Designing a minibinder against a DUF2203 protein

The target was a DUF2203 domain-containing protein from a Halobacteriovoraceae bacterium, possibly a single domain of the full protein.

Target sequence: MELNVHNIYHLNHEKKFTEDEAYELVNLLHAITPKTRNKINSLNTQLENHKFDNTRSEEIQNELNTLIHKWSEKVRRLGGIPLALYKVRIPAEQGYYIWEFPKADIEFFS

Starting binder, 79 residues: MKLKSARTLLEMLLKLFKGDDDDPEDLKHYIDIILQFIKKFKKELKGVEDEEEKEEIKEIMSLAFKAIKKLEKKIKKKQ

Co-folded model of the target and the binder:
């Protein structure tokens, strides 16, 4: 009997959420995401103010990339899959949920 | 809120703290989230009479307060 690498990988790396658990994850994401959004919005304003200063603009862009990476790592730590800034896939037994900040609800796909 | 959902949410919060790169403001925010969880959990489970559920509530509350203490320790290390 040959084991499929994808089957082994799933057993080791992916939690499957129930609908109730997915909503609890979304509640937690609603609690943590606004701080990231506020910092990113502030940095975007600073980037606009320094758009002709190459050194300062590069520093601001690096800070933005760091914030996005940190938010994405928080999502992964919680068992979600960050598809984009503010967009998360939540694995389920028979499909997955999609959530986008700041929506309260989730969509199920199979 | 069901006890299974409350335990799941707390376990997710504990996973959130495992990163060492969070700044003190983020750690203080996590403490606030746990405190709000404690308030909501106490309110929603008020009047629970089953002894087995009462013991699970005590365990969940103990874990939540231990998490706060760990976060306070992390904040102190970062000055």
């Amino acid at each position: 009997m040959e084991l499929n690498v994808h089957n082994i990988y799933h057993l080791n790396h992916e939690k499957k959420f129930t609908e109730d658990e997915a909503y609890e994850l979304v509640n937690l994401l609603h609690a943590i995401t606004p701080k990231t959004r506020n910092k990113i919005n502030s940095l975007n304003t600073q980037l606009e103010n320094h758009k002709f200063d190459n050194t300062r603009s590069e520093e601001i862009q690096n800070e933005l990339n760091t914030l996005i990476h940190k938010w994405s790592e928080k999502v992964r730590r919680l068992g979600g899959i960050p598809l984009a800034l503010y967009k998360v896939r939540i694995p389920a037994e028979q499909g997955y949920y999609i959530w986008e900040f700041p929506k309260a609800d989730i969509e199920f796909f199979s | 809120m069901k006890l299974k959902s409350a335990r799941t949410l707390l376990e997710m919060l504990l996973k959130l703290f495992k990163g060492d790169d969070d700044d003190p403001e983020d750690l203080k925010h996590y403490i606030d989230i746990i405190l709000q969880f404690i308030k909501k959990f106490k309110k929603e489970l008020k009047g629970v009479e089953d002894e087995e559920e009462k013991e699970e509530i005590k365990e969940i509350m103990s874990l939540a307060f231990k998490a706060i203490k760990k976060l306070e320790k992390k904040i102190k290390k970062k000055q």

The site was mostly helical. The target offered nonpolar side chains at Phe17, Leu25, Leu28, Ala31, Ile32 and Leu78, acids at Glu21 and Glu24, and bases at Lys35, Lys39, Lys70, Lys74 and Arg77. The binder faced it with its first two helices and the loop between them.

All structures and binding effects here were predictions from evaluating modelled interfaces, not measurements. Each design made substitutions in the binder and was compared with the template, the best design up to that point.

1. M12K was predicted to impair binding. In the binder's first helix, Met12 had rested against target Phe17, Glu24 and Leu25. Lysine still reached Phe17 and Leu25 and traded Glu24 for Leu28, but it brought a charge among nonpolar groups, which probably cost more than those contacts returned.

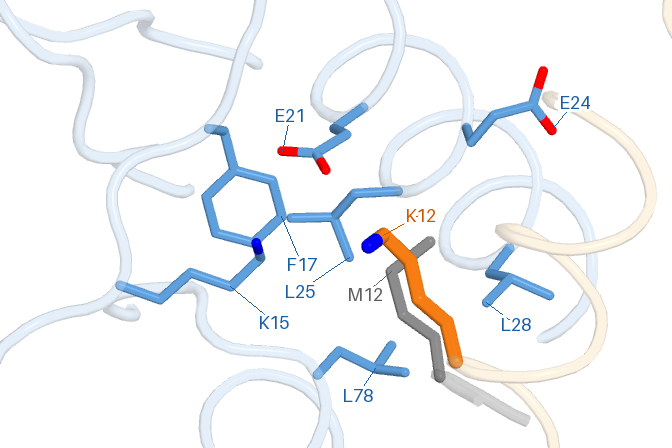
M12K is shown with the old side chain gray, the new one orange and target residues blue, including Phe17, Glu24, Leu25 and Leu28. Only one of the repeated predictions is pictured each time, with dashes for its possible hydrogen bonds; the text counts only contacts that most of the models share.

2. K15E with L16Q was expected to give a much weaker binder. Binder Lys15 had only grazed target Arg77, whereas Leu16 had nestled against target Lys74 and Leu78 and made a backbone hydrogen bond to Arg77. The variant could not be placed reliably. Losing the leucine's nonpolar surface was the likelier cause, though the two effects were not separated.

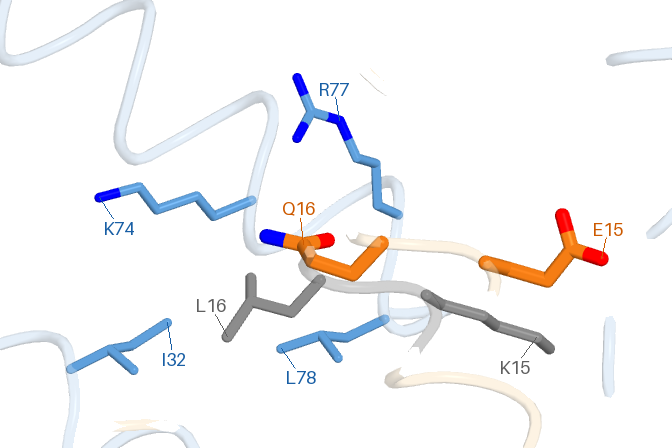
L16Q and K15E are shown near target Ile32, Lys74, Arg77 and Leu78.

3. With K15R and I33T, the modelled interface deteriorated. The arginine only brushed target Lys15, Arg77 and Leu78. In the second helix, Ile33 had sat against target Ala31, but the smaller, polar threonine skimmed Ala31 and Leu28, and binder His29 lost its contact with target Lys35. Looser packing along this helix may have contributed.

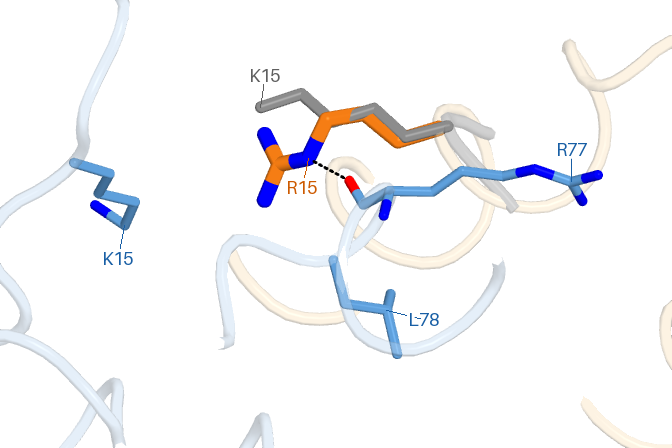
K15R is shown beside target Lys15, Arg77 and Leu78.

4. K74E, in the binder's third helix, was predicted to impair binding. Neither side chain kept any steady contact with the target. Elsewhere, binder Lys2 gained a salt bridge to target Asp20, Met12 exchanged target Glu24 for Leu78, and Glu25 stopped lying against target Lys35. These scattered shifts did not clearly explain the result.

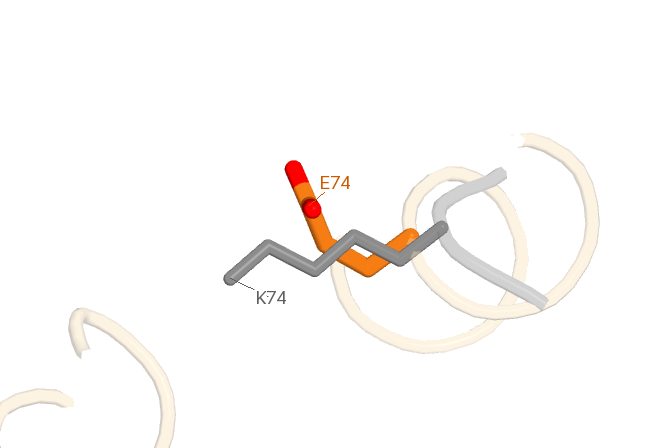
K74E is shown with no target residue close enough to be drawn.

5. K15I left predicted binding about the same. Isoleucine leaned against target Arg77, which the lysine had scarcely reached, but this extra contact at the edge of the site apparently counted for little. The template kept Lys15.

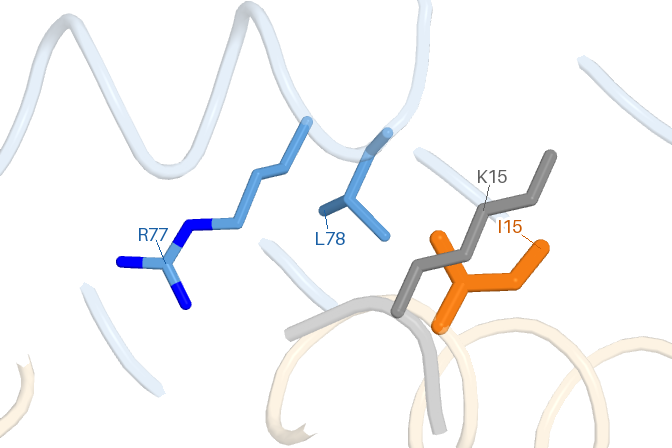
K15I is shown next to target Arg77 and Leu78.

6. S5A together with L16R was predicted to impair binding severely. Binder Ser5 had touched target Glu24, and Leu16 had lain against target Lys74 and Leu78. No dependable bound arrangement emerged. An arginine at 16 would bring positive charge close to target Lys74 and Arg77, a plausible but unproven source of trouble.

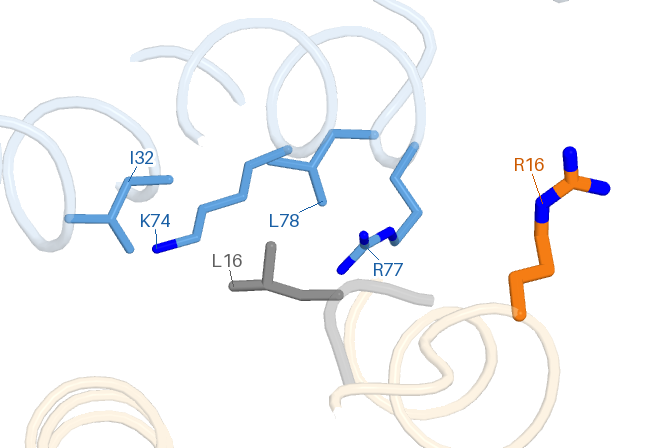
L16R, laid onto the earlier design's pose, is shown with target Ile32, Lys74, Arg77 and Leu78.

7. The design carrying L13M and Y30M was expected to be a weaker binder. Methionine at 13 met target Leu28 just as leucine had, while methionine at 30 gave up the tyrosine's faint touch on target Lys74. Such small contact changes left the decline largely unexplained.

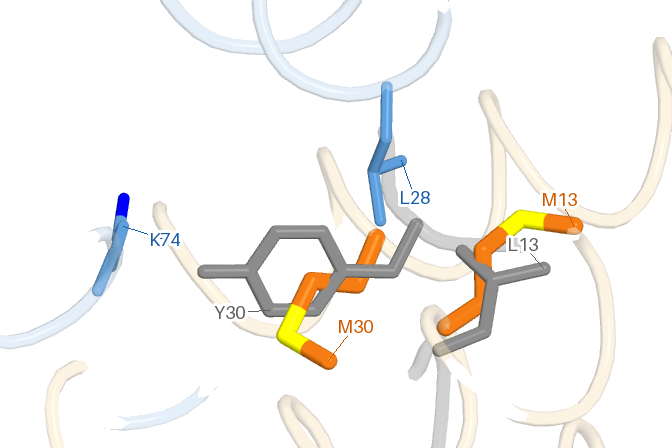
L13M and Y30M are shown with target Leu28 and Lys74.

8. Under L16Q and D26E, the modelled interface deteriorated sharply. In the template, Leu16 had met target Lys74 and Leu78, and Asp26 in the second helix had formed a salt bridge with Lys74. The variant's position on the target was uncertain. L16Q had now accompanied this result with different partners, which cast suspicion on the polar glutamine.

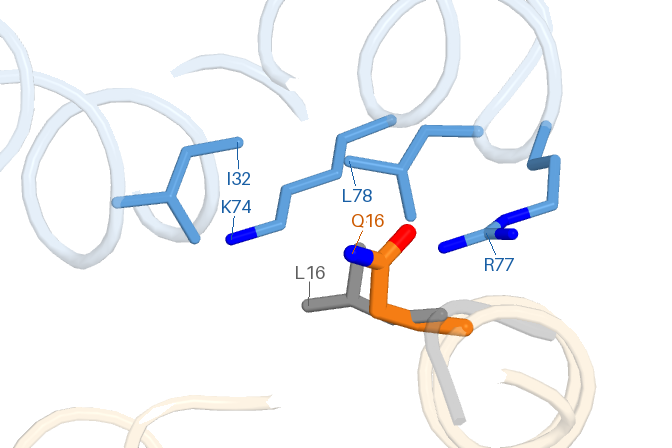
L16Q is shown among target Ile32, Lys74, Arg77 and Leu78.

9. D21Y with D23N was expected to make a far weaker binder. Both lay in the binder's loop, where Asp21 had only skirted target Lys70 and Arg77, and Asp23 had no lasting contact. The variant found no convincing placement. Those sparse contacts explained little, but removing negative charge opposite a basic surface may have weakened longer-range attraction.

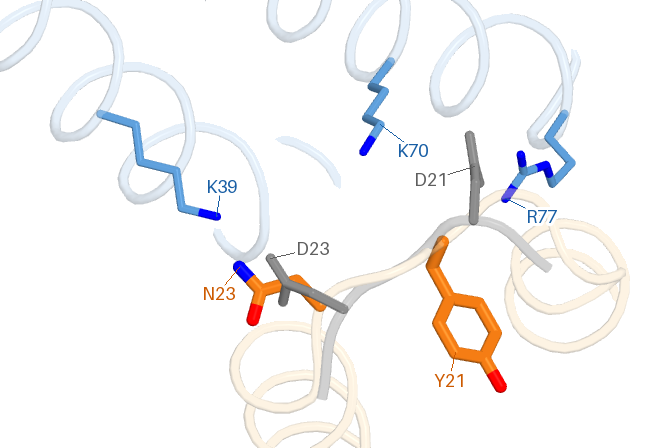
D21Y and D23N, laid onto the earlier design's pose, are shown with target Lys39, Lys70 and Arg77.

10. L9M with H29L was predicted to improve binding. Methionine at 9 preserved the contact with target Leu28. His29 had hydrogen-bonded to the backbone of target Ala31 and rested against Lys35, whereas leucine settled against target Ile32. That nonpolar pairing may have outweighed the lost hydrogen bond, although neither substitution was tested alone. Both entered the template.

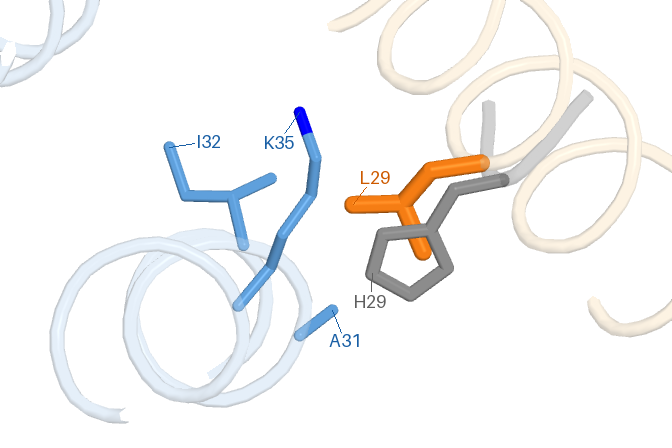
H29L is shown facing target Ala31, Ile32 and Lys35.

11. D23E and E25K were together predicted to impair binding greatly. Binder Glu25 had lain along target Lys35 and formed a salt bridge with Lys39; lysine made only a backbone hydrogen bond to Lys35. Position 23 lost its slight touch on Lys35, and contacts along the first helix shifted. Reversing a charge beside these target lysines probably turned attraction into repulsion.

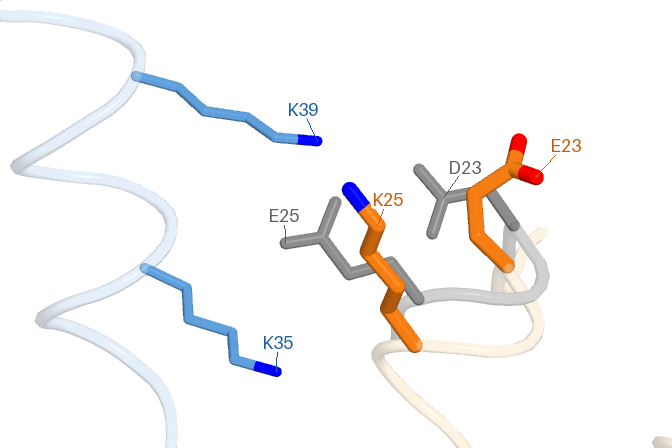
E25K and D23E are shown near target Lys35 and Lys39.

12. The modelled interface deteriorated with D23E and L29N. Glu23 gained a salt bridge to target Lys70, where the aspartate had merely brushed Lys35. Asparagine at 29, however, made only glancing contact with target Ala31, Ile32 and Lys35, in place of leucine's fit against Ile32. This was consistent with a preference for a nonpolar side chain at 29.

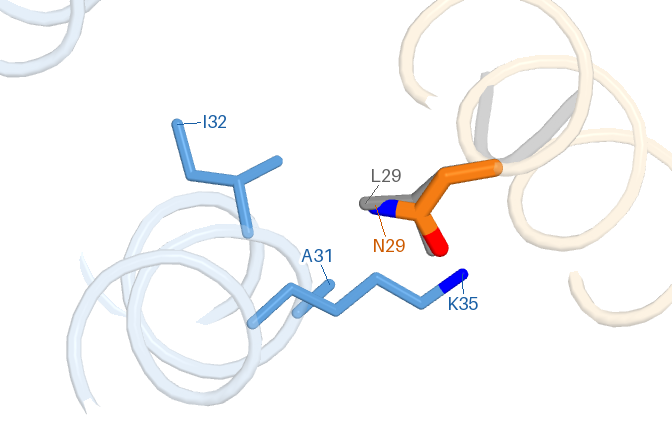
L29N is shown opposite target Ala31, Ile32 and Lys35.

13. L13F with D26G was expected to yield a much weaker binder. Phenylalanine still met target Leu28, but glycine abandoned the salt bridges that Asp26 had made with target Lys35 and Lys74. Binder Met12 also lost target Glu21, Glu24 and Leu28, despite new contacts elsewhere. The missing charge, glycine's poor helix propensity and the bulkier ring could each have played a part.

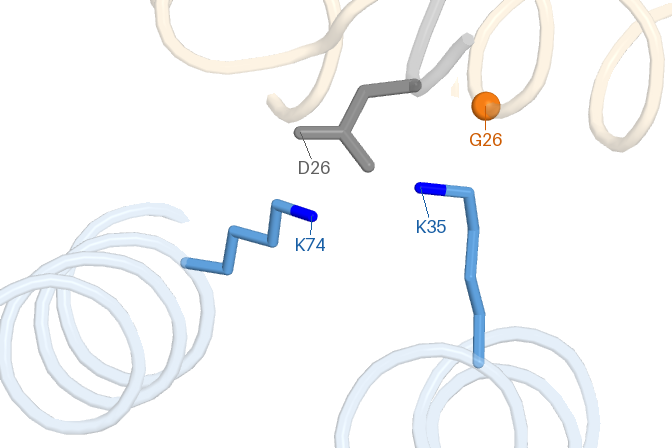
D26G is shown with target Lys35 and Lys74.

14. K15L made no appreciable difference to predicted binding. Leucine, like lysine, hardly reached target Arg77, while binder Thr8 gained target Glu24 and Met12 lost target Leu28. As with isoleucine, a nonpolar side chain here offered no evident advantage, and Lys15 stayed.

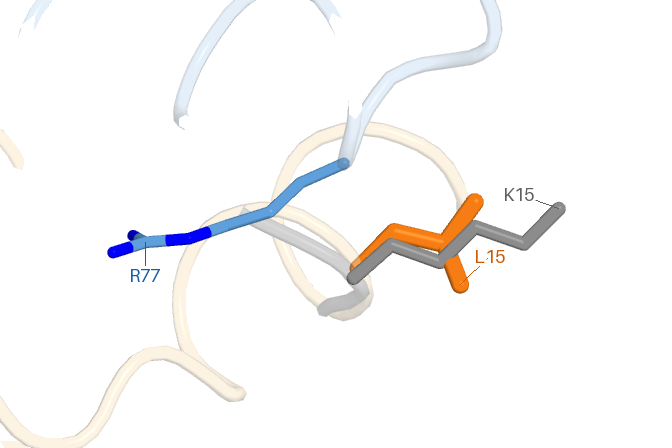
K15L is shown beside target Arg77.

15. With M12L, the modelled interface improved. Methionine had spread across target Phe17, Glu21, Glu24, Leu25 and Leu28; leucine kept Glu24 and Leu25 and added Leu78. Binder Thr8 and Met9 also gained target Glu24, and Leu16 gained target Leu28. The compact, branched side chain seemed to let the first helix seat more snugly, while remaining nonpolar where lysine had fared poorly. Leu12 joined the template.

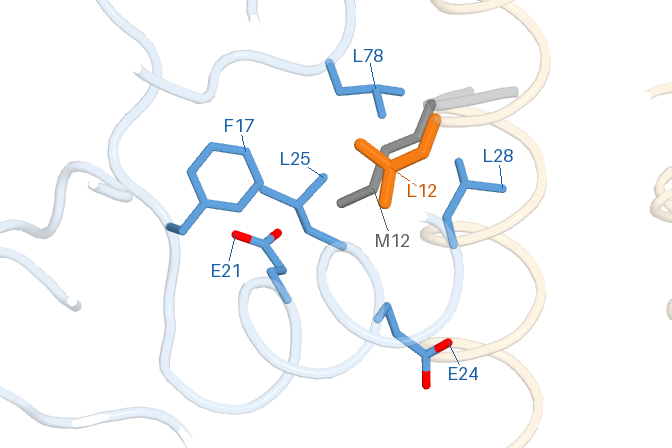
M12L is shown among target Phe17, Glu21, Glu24, Leu25, Leu28 and Leu78.

16. D21Y on its own was predicted to impair binding. In this template, binder Asp21 had formed a salt bridge with target Arg77. Tyrosine could only lie against that arginine, and the neighboring Asp22 lost its own bridge to it. A new hydrogen bond from binder Ser5 to target Glu24 apparently did not compensate.

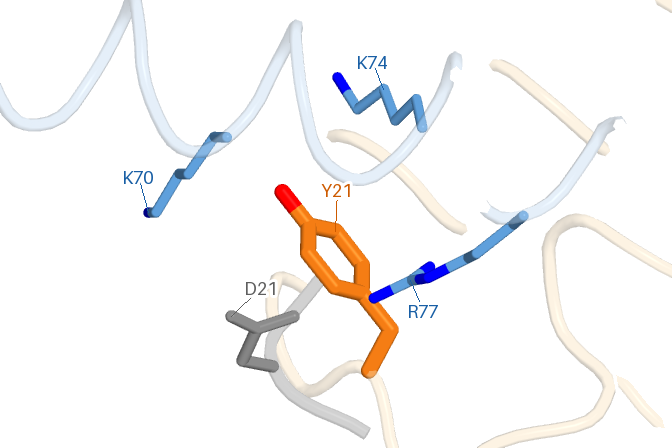
D21Y is shown near target Lys70, Lys74 and Arg77.

17. After S5G, the modelled interface was essentially as good as before. Serine had rested against target Glu24, and glycine came only marginally within reach. That contact therefore seemed dispensable, though the template retained Ser5.

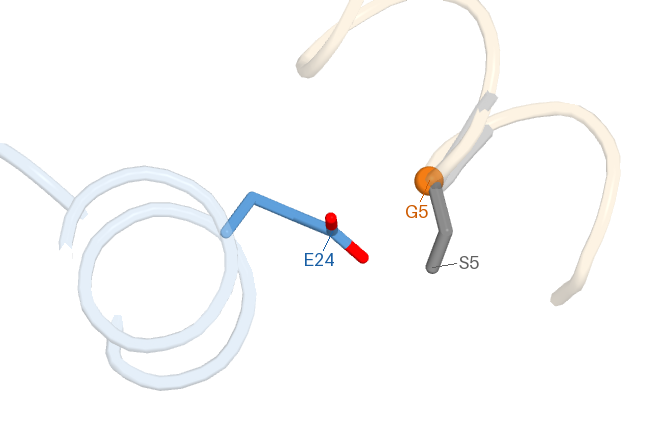
S5G is shown next to target Glu24.

18. S5E combined with L16E was expected to produce a far weaker binder. Ser5 had touched target Glu24, and Leu16 had fitted against target Leu28, Lys74 and Leu78. The variant had no trustworthy bound position. Even with basic target residues nearby, glutamate was probably a poor replacement amid those leucines, and Glu5 may also have repelled target Glu24.

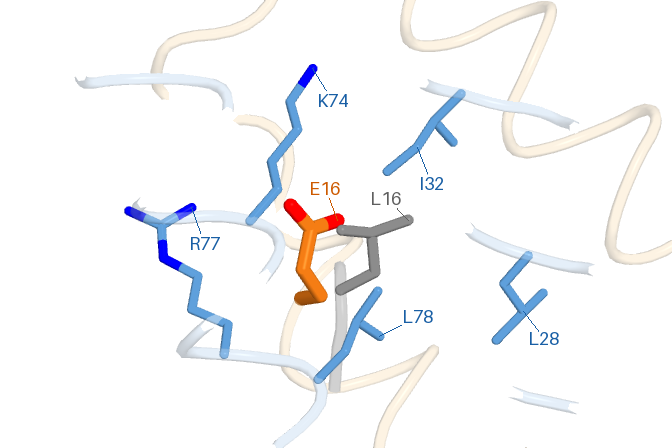
L16E is shown among target Leu28, Ile32, Lys74, Arg77 and Leu78.

19. D21N with D26E was predicted to impair binding strongly. Glu26 maintained the salt bridge to target Lys74, but Asn21 lost steady contact with the target, and the bridges from both positions 21 and 22 to target Arg77 disappeared. Since asparagine resembles aspartate in size, the result pointed to the lost charge, although the longer side chain at 26 may have shared responsibility.

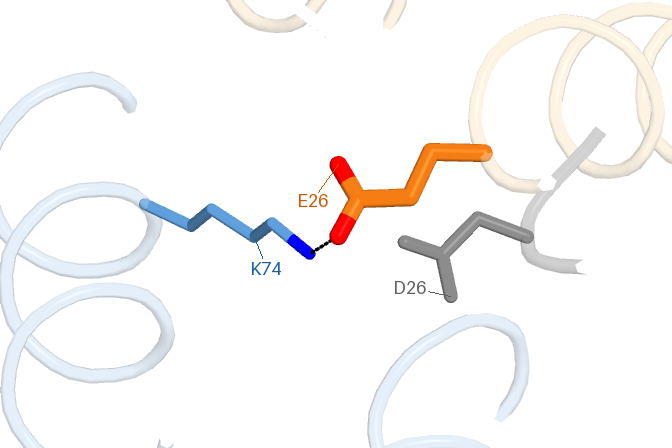
D26E is shown with target Lys74.

The best design overall was design 15, carrying L9M, M12L and H29L. It was expected to be a far stronger binder than the starting sequence, and its interface was modelled with confidence.

Final binder: MKLKSARTMLELLLKLFKGDDDDPEDLKLYIDIILQFIKKFKKELKGVEDEEEKEEIKEIMSLAFKAIKKLEKKIKKKQ

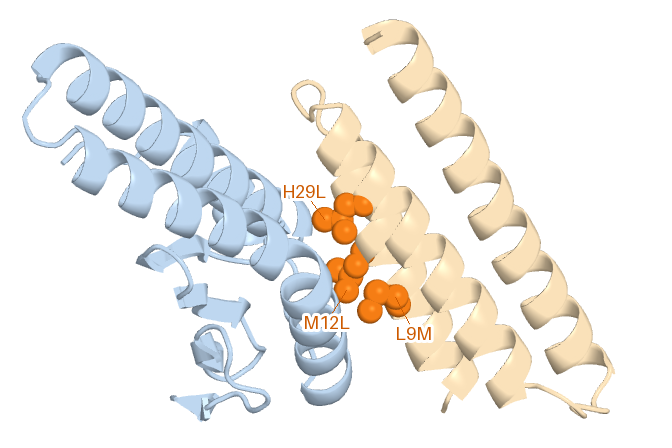
The final complex is shown with the target pale blue, the binder pale orange and the side chains that differ from the start as orange spheres.

For this target, the predictions favored a nonpolar core bordered by acids. On the binder's first helix, Met9, Leu12, Leu13 and Leu16 covered the patch formed by target Leu25, Leu28 and Leu78. Leucine at 12 was the one gain traced to a single substitution, and every design with a polar or charged residue at 16 fared much worse, though each also carried another change. On the second helix, nonpolar Leu29 and Ile33 extended the core to target Ile32 and Ala31.

At the border, the predictions favored negative charge, with binder Asp21 and Asp22 facing target Arg77, Glu25 facing target Lys35 and Lys39, and Asp26 facing target Lys74. Binder positions 5 and 15 tolerated the single substitutions tried, without benefit. The changes to avoid, on this computed evidence, were putting polar or charged groups into the core, crowding position 13 with a ring (a tentative lesson), and removing or reversing the acids opposite the target's lysines and arginine.